The starting design is a 90-residue minibinder, modelled with two helices and the loop between them lying against the FXSXX-COOH protein from Pseudonocardiaceae.

Target sequence: MATTARQSDHHVDIVSGELVREFQDVLPISTVTDVVAIARHDLEGQIVPEALQEMLHRLAHHRLSALPGSHR

Starting binder sequence: SSLKVGIKAKLKLDKNGNLVYDVKVESESEKAEDIRELLSRILAYAKEYTLEQMVKLVLYVLEIFFGPKIKVLYAEKKESGEYVIDLEVN

The two are predicted to dock like this:
């Protein structure tokens, strides 16, 4: 069941909210949440929990900033 | 001005088993400052990793962020156990 995974995904929820606020005027919300989820997967097993939220935000932000239309 | 950013990193354990590192980012560009900040933040978590894990993490994160723009100039694990890494990011 995804309940335990959802608890471990608290970082995804926080980072998604932050980045949706920043990019919602230039990117679809689903695009932002998908990029965050993919970035979370890419960091799985490589990043200790203590660093995960910060690295997730940095990686997802980097990828979102590279997308066409991410700048007005 | 050049868009290349040089990265020179040395990582080892001191006599107490603590991870110590010397990381230099060559260039004063905004890109270099972004890389310097990223590496500083990764290395701030050094107590959570073994030496080998930290070396792999540094390389992994740089590859994830900059992928095809990274050129590994040289990477070596010395007989002493020290890792020496020299990279360019275009």
């Amino acid at each position: 069941m995804a309940t335990t995974a959802r608890q471990s995904d608290h970082h995804v929820d926080i980072v998604s909210g932050e980045l949706v606020r920043e990019f919602q005027d230039v990117l679809p919300i689903s695009t932002v949440t998908d990029v965050v989820a993919i970035a979370r997967h890419d960091l799985e097993g490589q990043i200790v929990p203590e660093a995960l939220q910060e690295m997730l935000h940095r990686l997802a932000h980097h990828r979102l900033s590279a997308l066409p239309g991410s700048h007005r | 001005s050049s868009l290349k950013v040089g990265i020179k990193a040395k990582l080892k354990l001191d006599k107490n088993g603590n991870l110590v590192y010397d990381v230099k980012v060559e260039s004063e560009s905004e890109k270099a400052e972004d890389i310097r900040e990223l590496l500083s933040r990764i290395l701030a978590y050094a107590k959570e990793y073994t030496l080998e894990q930290m070396v792999k993490l540094v390389l992994y994160v740089l590859e994830i962020f900059f992928g095809p723009k990274i050129k590994v100039l040289y990477a070596e694990k010395k007989e002493s156990g020290e890792y020496v890494i020299d990279l360019e990011v275009n």

All structures and binding effects described here are computed, and would need experiments to confirm them.

On the binder's first helix, E37 and R41 form salt bridges with target R58 and E54 respectively, and I42 rests on target M55. In the loop, binder Y45 meets target E50, A51 and E54, while binder Y49 engages target V48. On the second helix, L57 touches target I47, Y60 reaches target D42 and Q46, and I64 and F65 together cover target D42, R58, L59 and H62. Each variant is made from the best design so far, called the parent.

## Variant 1: A44N

Carrying A44N, the binder is predicted to bind about as well as the parent. Neither alanine nor asparagine makes a lasting target contact from this loop position, so the added amide appears to have no partner. The edit is not kept.

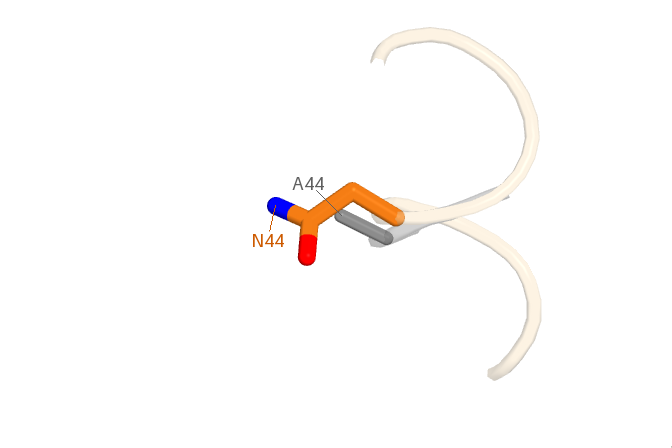
A44N, with the old side chain gray and the new one orange; target residues, blue in other close-ups, are too distant to be drawn. Here and below, any dashes link polar atoms that lie close in one sampled model; only those that persist from model to model count as bonds in the text.

## Variant 2: R41D

For R41D, the computed verdict is a loss. Binder R41 lies against target E54 and pairs with its charge, although the positive target R58 is also close. With aspartate, the binder has no reliable placement. A short acid probably repels E54 more than it benefits from R58, and arginine stays.

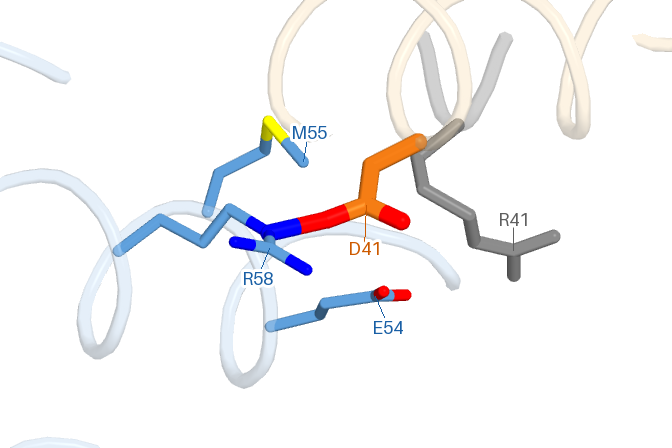
Binder R41D with target E54, M55 and R58.

## Variant 3: E26G, L38I, K47P, Y60L

The variant with E26G, L38I, K47P and Y60L is classified by prediction as strongly affinity-reducing. In the parent, E26 and K47 make no persistent target contact, L38 grazes target M55 and R58, and Y60 hydrogen-bonds to the backbone of target D42 while leaning on Q46. The variant yields no dependable complex, so the damage cannot be traced to one edit. All four are dropped.

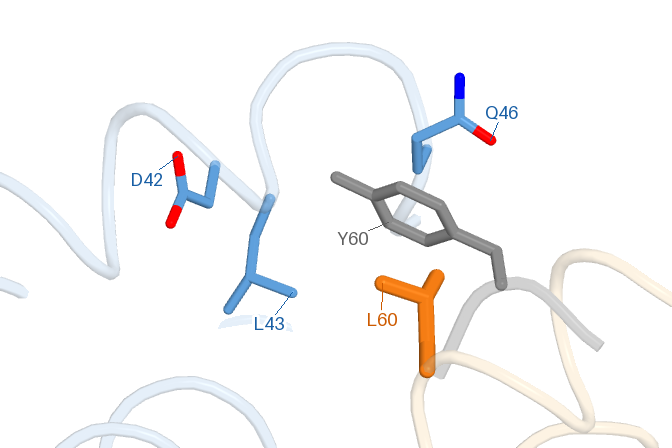
Binder Y60L with target D42, L43 and Q46, the variant overlaid on the parent's pose.

## Variant 4: K12E, I42V, Y60L, P68G

I'd call K12E, I42V, Y60L and P68G together a predicted winner for binding the target. Binder V42 keeps isoleucine's contact with target M55, adds target I47, and forms a backbone-to-backbone hydrogen bond with target V48. The smaller side chain may let the chains draw closer. Binder L60 rests against target D42, giving up tyrosine's hydrogen bond and its contact with Q46. Positions 12 and 68 make no stable contact before or after.

Elsewhere, binder K47 gains a hydrogen bond to the backbone of target G45, and binder E63 meets target H62. Binder Y45 lets go of target A51 and E54, and binder R41 keeps its salt bridge to E54 but loses the packing. No single edit can claim the gain, and Y60L has now appeared in both a losing and a winning set. This variant becomes the parent.

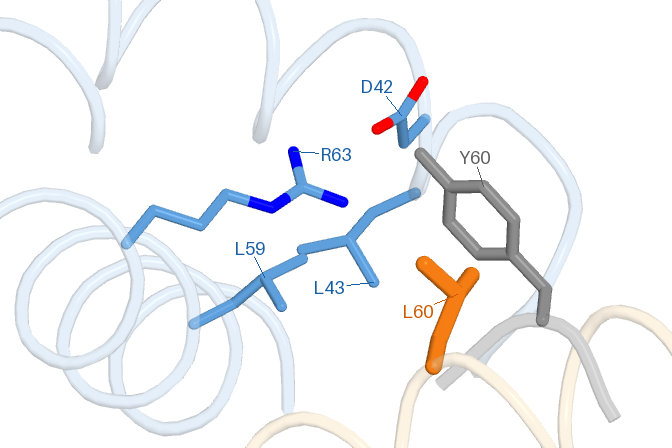
Binder Y60L with target D42, L43, L59 and R63, the old binder overlaid on the new pose.

## Variant 5: E63Q

Applied to this parent, E63Q is predicted to be highly detrimental to binding. Binder E63 now lies against target L59, H62 and R63, bonds through its backbone to H62, and forms a salt bridge with R63. Glutamine has nearly the same shape, yet leaves the binding mode uncertain, which points to the negative charge as the important feature. E63 stays.

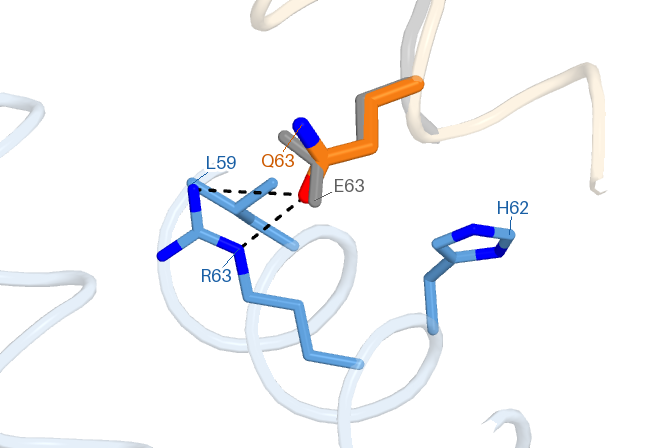
Binder E63Q with target L59, H62 and R63.

## Variant 6: V42L

It seems that V42L, placed in the parent, is very unfavorable to predicted binding. Leucine still touches target I47 and M55, but the backbone hydrogen bond with target V48 disappears, as does the contact between binder L57 and target I47. The longer side chain plausibly props the surfaces apart. Valine is retained.

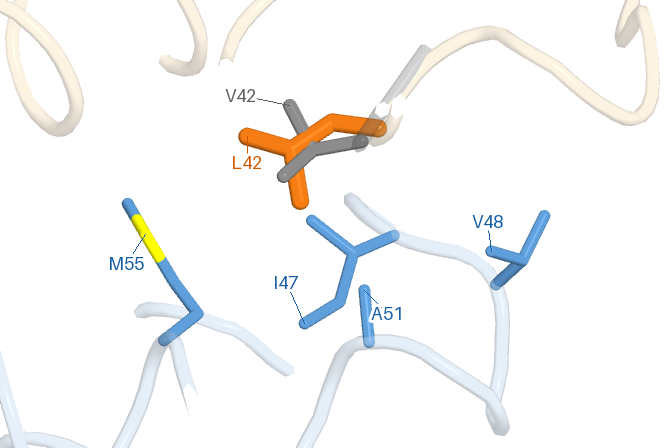
Binder V42L with target I47, V48, A51 and M55.

## Variant 7: E63H

Carrying E63H, the binder is expected to be severely impaired in binding relative to the parent. No trustworthy pose emerges. Histidine can form hydrogen bonds but, like glutamine, offers target R63 no negative charge, strengthening the inference that the salt bridge matters. The edit is rejected.

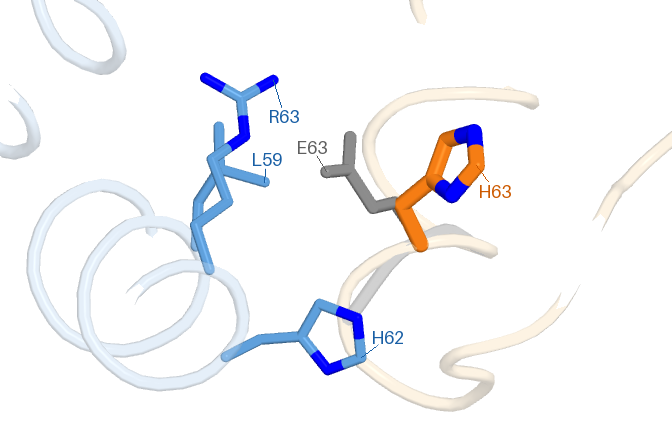
Binder E63H with target L59, H62 and R63, the variant overlaid on the parent's pose.

## Variant 8: L38H

For L38H, the computed verdict is a large loss. Binder L38 sits against target M55, a good hydrophobic match, whereas the histidine variant cannot be placed with confidence. A rigid, polar ring probably suits the methionine poorly. Leucine stays.

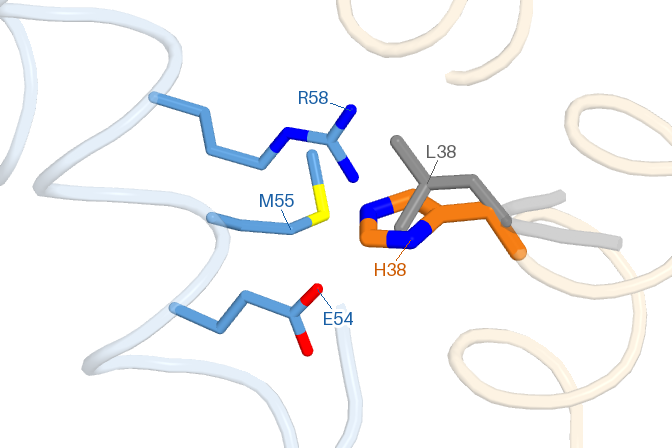
Binder L38H with target E54, M55 and R58.

## Variant 9: R41D, A44I, Y49L, Q53H

With R41D, A44I, Y49L and Q53H, the predicted classification is strongly affinity-reducing. The edits remove the arginine that pairs with target E54 and the tyrosine that, in this parent, hydrogen-bonds to the backbone of target Q46. Binder A44 and Q53 only brush target V48 and Q46 respectively. The new complex is unresolved. R41D is a suspect, having hurt the starting design alone, but the others may contribute. None is kept.

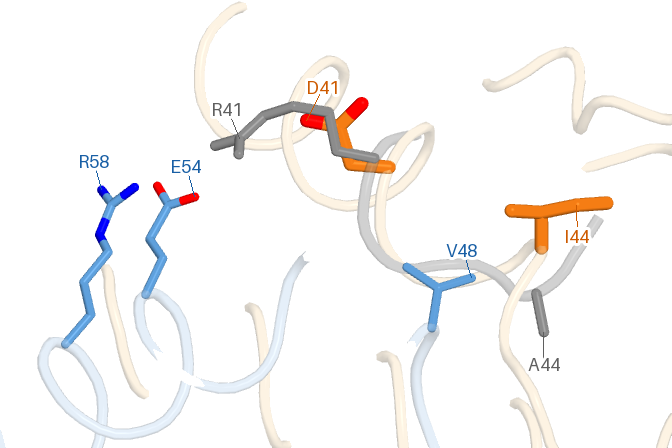
Binder R41D and A44I with target V48, E54 and R58, the variant overlaid on the parent's pose.

## Variant 10: L13K, R41K, V42Y, K47L

I'd call the set L13K, R41K, V42Y and K47L a heavy loser in predicted binding. Binder K41 preserves the salt bridge with target E54, and position 13 remains outside the interface. Binder Y42 keeps target M55 but loses I47 and the backbone bond with V48, while binder L47 loses lysine's bond to target G45. The resemblance to V42L suggests excess bulk at 42, though this variant does not isolate it. The parent stands.

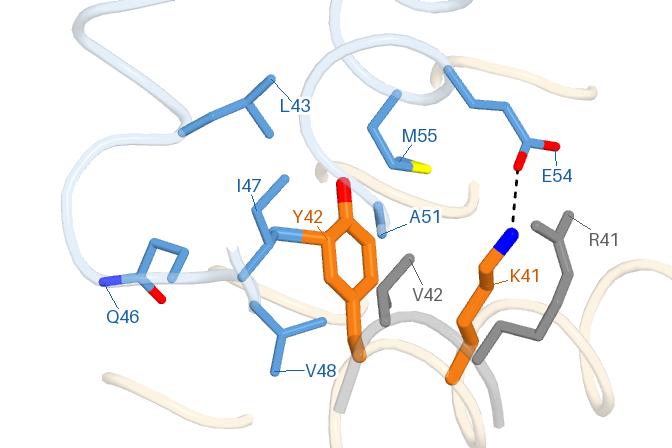
Binder V42Y and R41K with target L43, Q46, I47, V48, A51, E54 and M55.

## Variant 11: Y45P

Applied to this binder, Y45P is predicted to be beneficial for binding. The parent's Y45 no longer holds the target, proline only skims target V48, and binder K47 loses its hydrogen bond to target G45. The contacts therefore do not explain the gain. Proline restricts backbone motion and may favor a loop shape suited to binding. The variant becomes the parent.

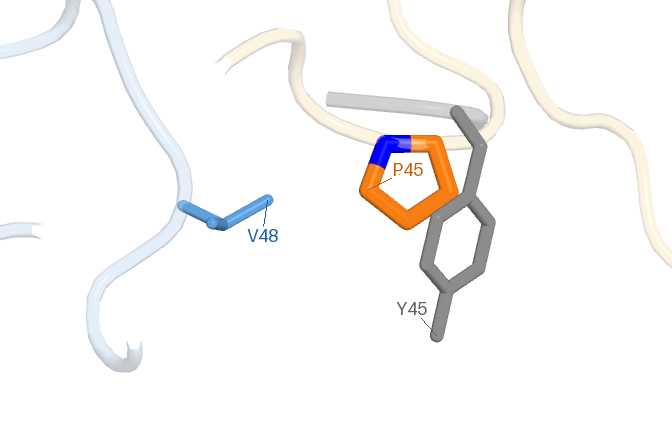
Binder Y45P with target V48.

## Variant 12: V61L

It seems that V61L is inconsequential for modelled binding. Binder V61 makes only glancing contact with target M55, and leucine makes no regular contact, so there is apparently little at stake. The parent keeps valine.

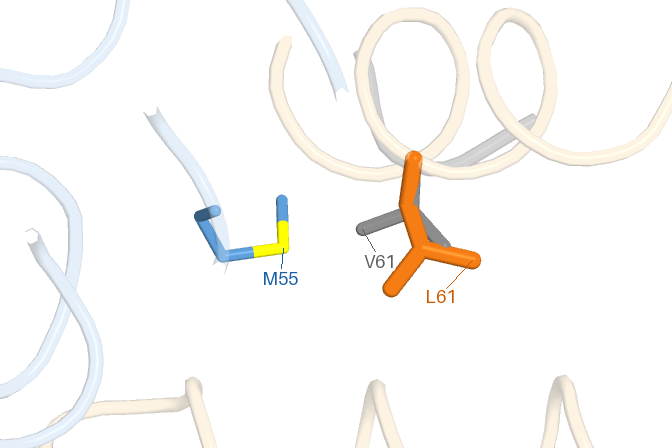
Binder V61L with target M55.

## Variant 13: S2K, L38I, R41K, V42Y

Carrying S2K, L38I, R41K and V42Y, the binder is predicted to bind far less well than the parent. Binder S2 is outside the interface, but the other edits alter the first-helix residues that hold target I47, V48, E54 and M55. No convincing arrangement remains. Crowding by Y42 is again plausible, although the effects cannot be separated. The set is discarded.

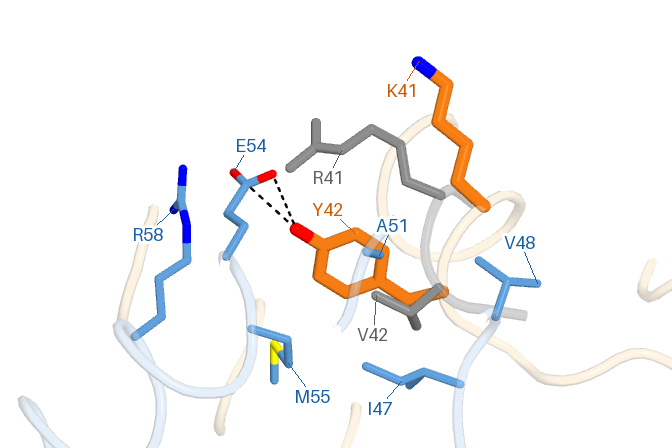
Binder V42Y and R41K with target I47, V48, A51, E54, M55 and R58.

## Variant 14: P45G

For P45G, the computed verdict is neutral. Glycine gives up only a faint touch on target V48. Because flexible glycine does about as well as proline, stiffness alone is unlikely to explain the earlier gain. Removing the bulky tyrosine, or allowing the loop to turn, fits both results better. Proline stays.

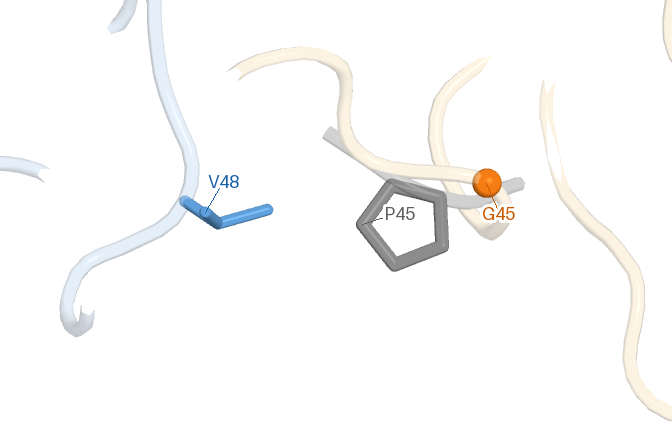
Binder P45G with target V48.

## Variant 15: I64E

The I64E variant is classified by prediction as sharply affinity-reducing. Binder I64 nestles against target M55, R58 and L59, and with glutamate the pose becomes unreliable. An acid could in principle pair with R58, but burying a charge beside methionine and leucine probably costs more than it returns. Isoleucine is retained.

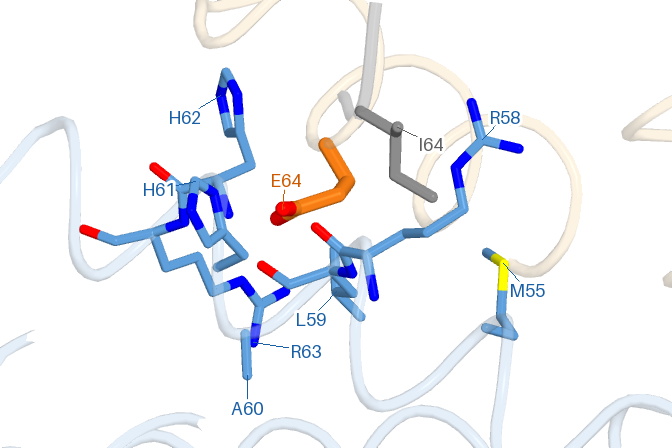
Binder I64E with target M55 and R58 through R63, the variant overlaid on the parent's pose.

## Variant 16: L43A

I'd call binder L43A a winner in predicted binding. Leucine and alanine both only graze target V48, and binder L57 loses its contact with target I47, so the contacts offer no clear cause. A smaller side chain might help the loop settle next to binder V42. This variant becomes the parent.

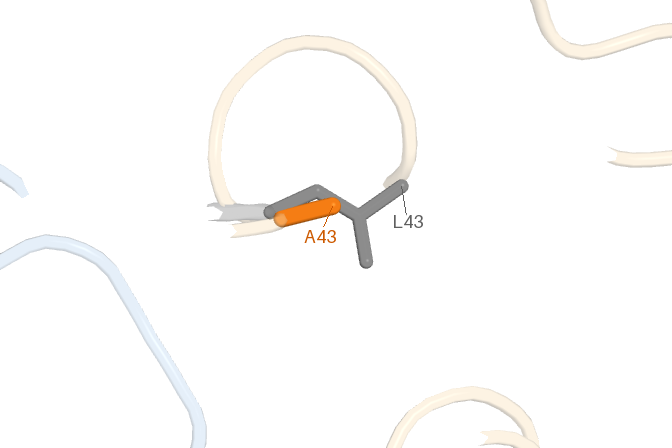
Binder L43A, with no target residue near enough to be drawn.

## Variant 17: I64N

Applied to the new parent, I64N is predicted to be very detrimental to binding. Isoleucine's packing against target M55, R58 and L59 gives way to marginal contacts with target Q46, I47 and M55. Since an uncharged polar residue also fails, the position probably needs hydrophobic bulk. I64 stays.

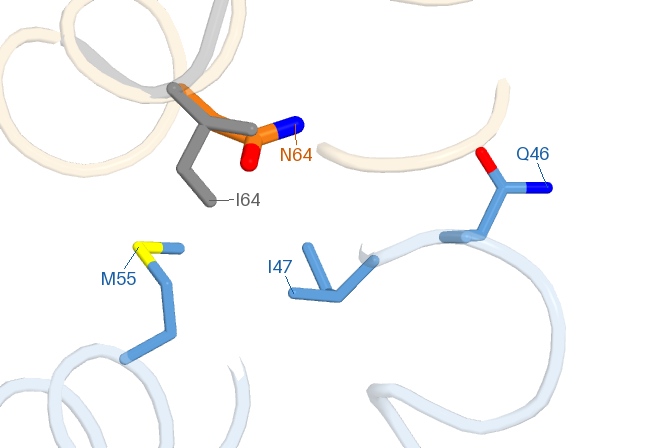
Binder I64N with target Q46, I47 and M55, the old binder overlaid on the new pose.

## Variant 18: L60Q

It seems that L60Q, placed in the parent, is strongly unfavorable to computed binding. Glutamine trades leucine's packing against target D42 for a hydrogen bond to its backbone. Binder Q53 and K56 also gain hydrogen bonds, to target Q46 and D42 respectively, and binder E63 gains packing with target H62. These additions do not account for the loss. They may fail to repay the cost of stripping water from an amide and giving up nonpolar contact. Leucine is kept.

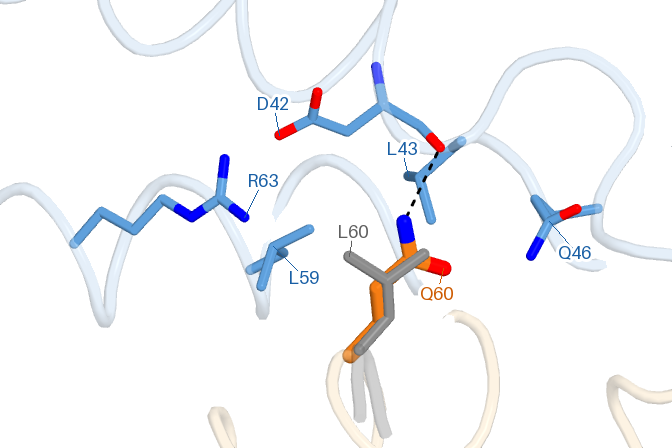
Binder L60Q with target D42, L43, Q46, L59 and R63.

## Variant 19: R41L, K56L, E63L, F65M

Carrying R41L, K56L, E63L and F65M, the binder is expected to be greatly impaired in binding. The edits remove the charged partners of target E54 and R63, and replace binder K56, which rests on target Q46, and binder F65, now only brushing target R58. No credible pose results. Losing the charge at 63 is a likely contributor, given the single edits there. The parent is unchanged.

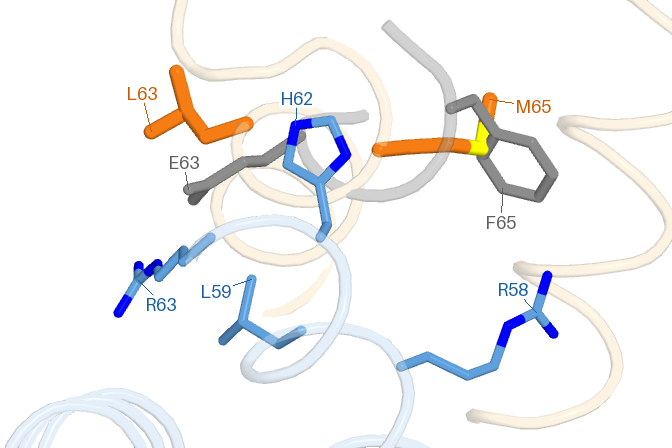
Binder E63L and F65M with target R58, L59, H62 and R63, the variant overlaid on the parent's pose.

## The final design

The best design is variant 16, which carries K12E, I42V, L43A, Y45P, Y60L and P68G. It is predicted to bind far better than the start, with a confidently modelled interface.

Final binder sequence: SSLKVGIKAKLELDKNGNLVYDVKVESESEKAEDIRELLSRVAAPAKEYTLEQMVKLVLLVLEIFFGGKIKVLYAEKKESGEYVIDLEVN

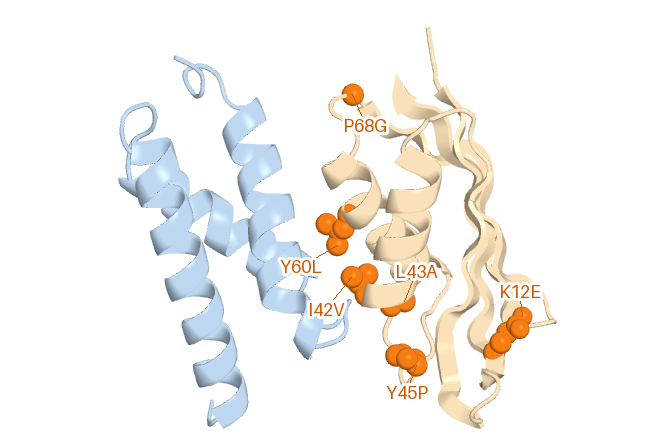
The final complex, with the target pale blue, the binder pale orange and side chains that differ from the start as orange spheres.

The predictions favor a hydrophobic center around target M55, supplied by binder L38, V42 and I64. At 42 they favor compact valine, which also touches target I47 and A51 while its backbone bonds to target V48. Binder L60 adds packing against target D42, and binder Y49 and K56 engage target Q46, though these last two are never edited alone.

Around that center, they favor complementary charges: glutamate at binder 63 for target R63, and a positive side chain at binder 41 for target E54. The binder's loop does better with alanine at 43 and proline or glycine at 45. They argue against leucine or tyrosine at 42, an acid at 41, loss of the charge at 63, and polar replacements for L38, L60 or I64, even when new hydrogen bonds appear.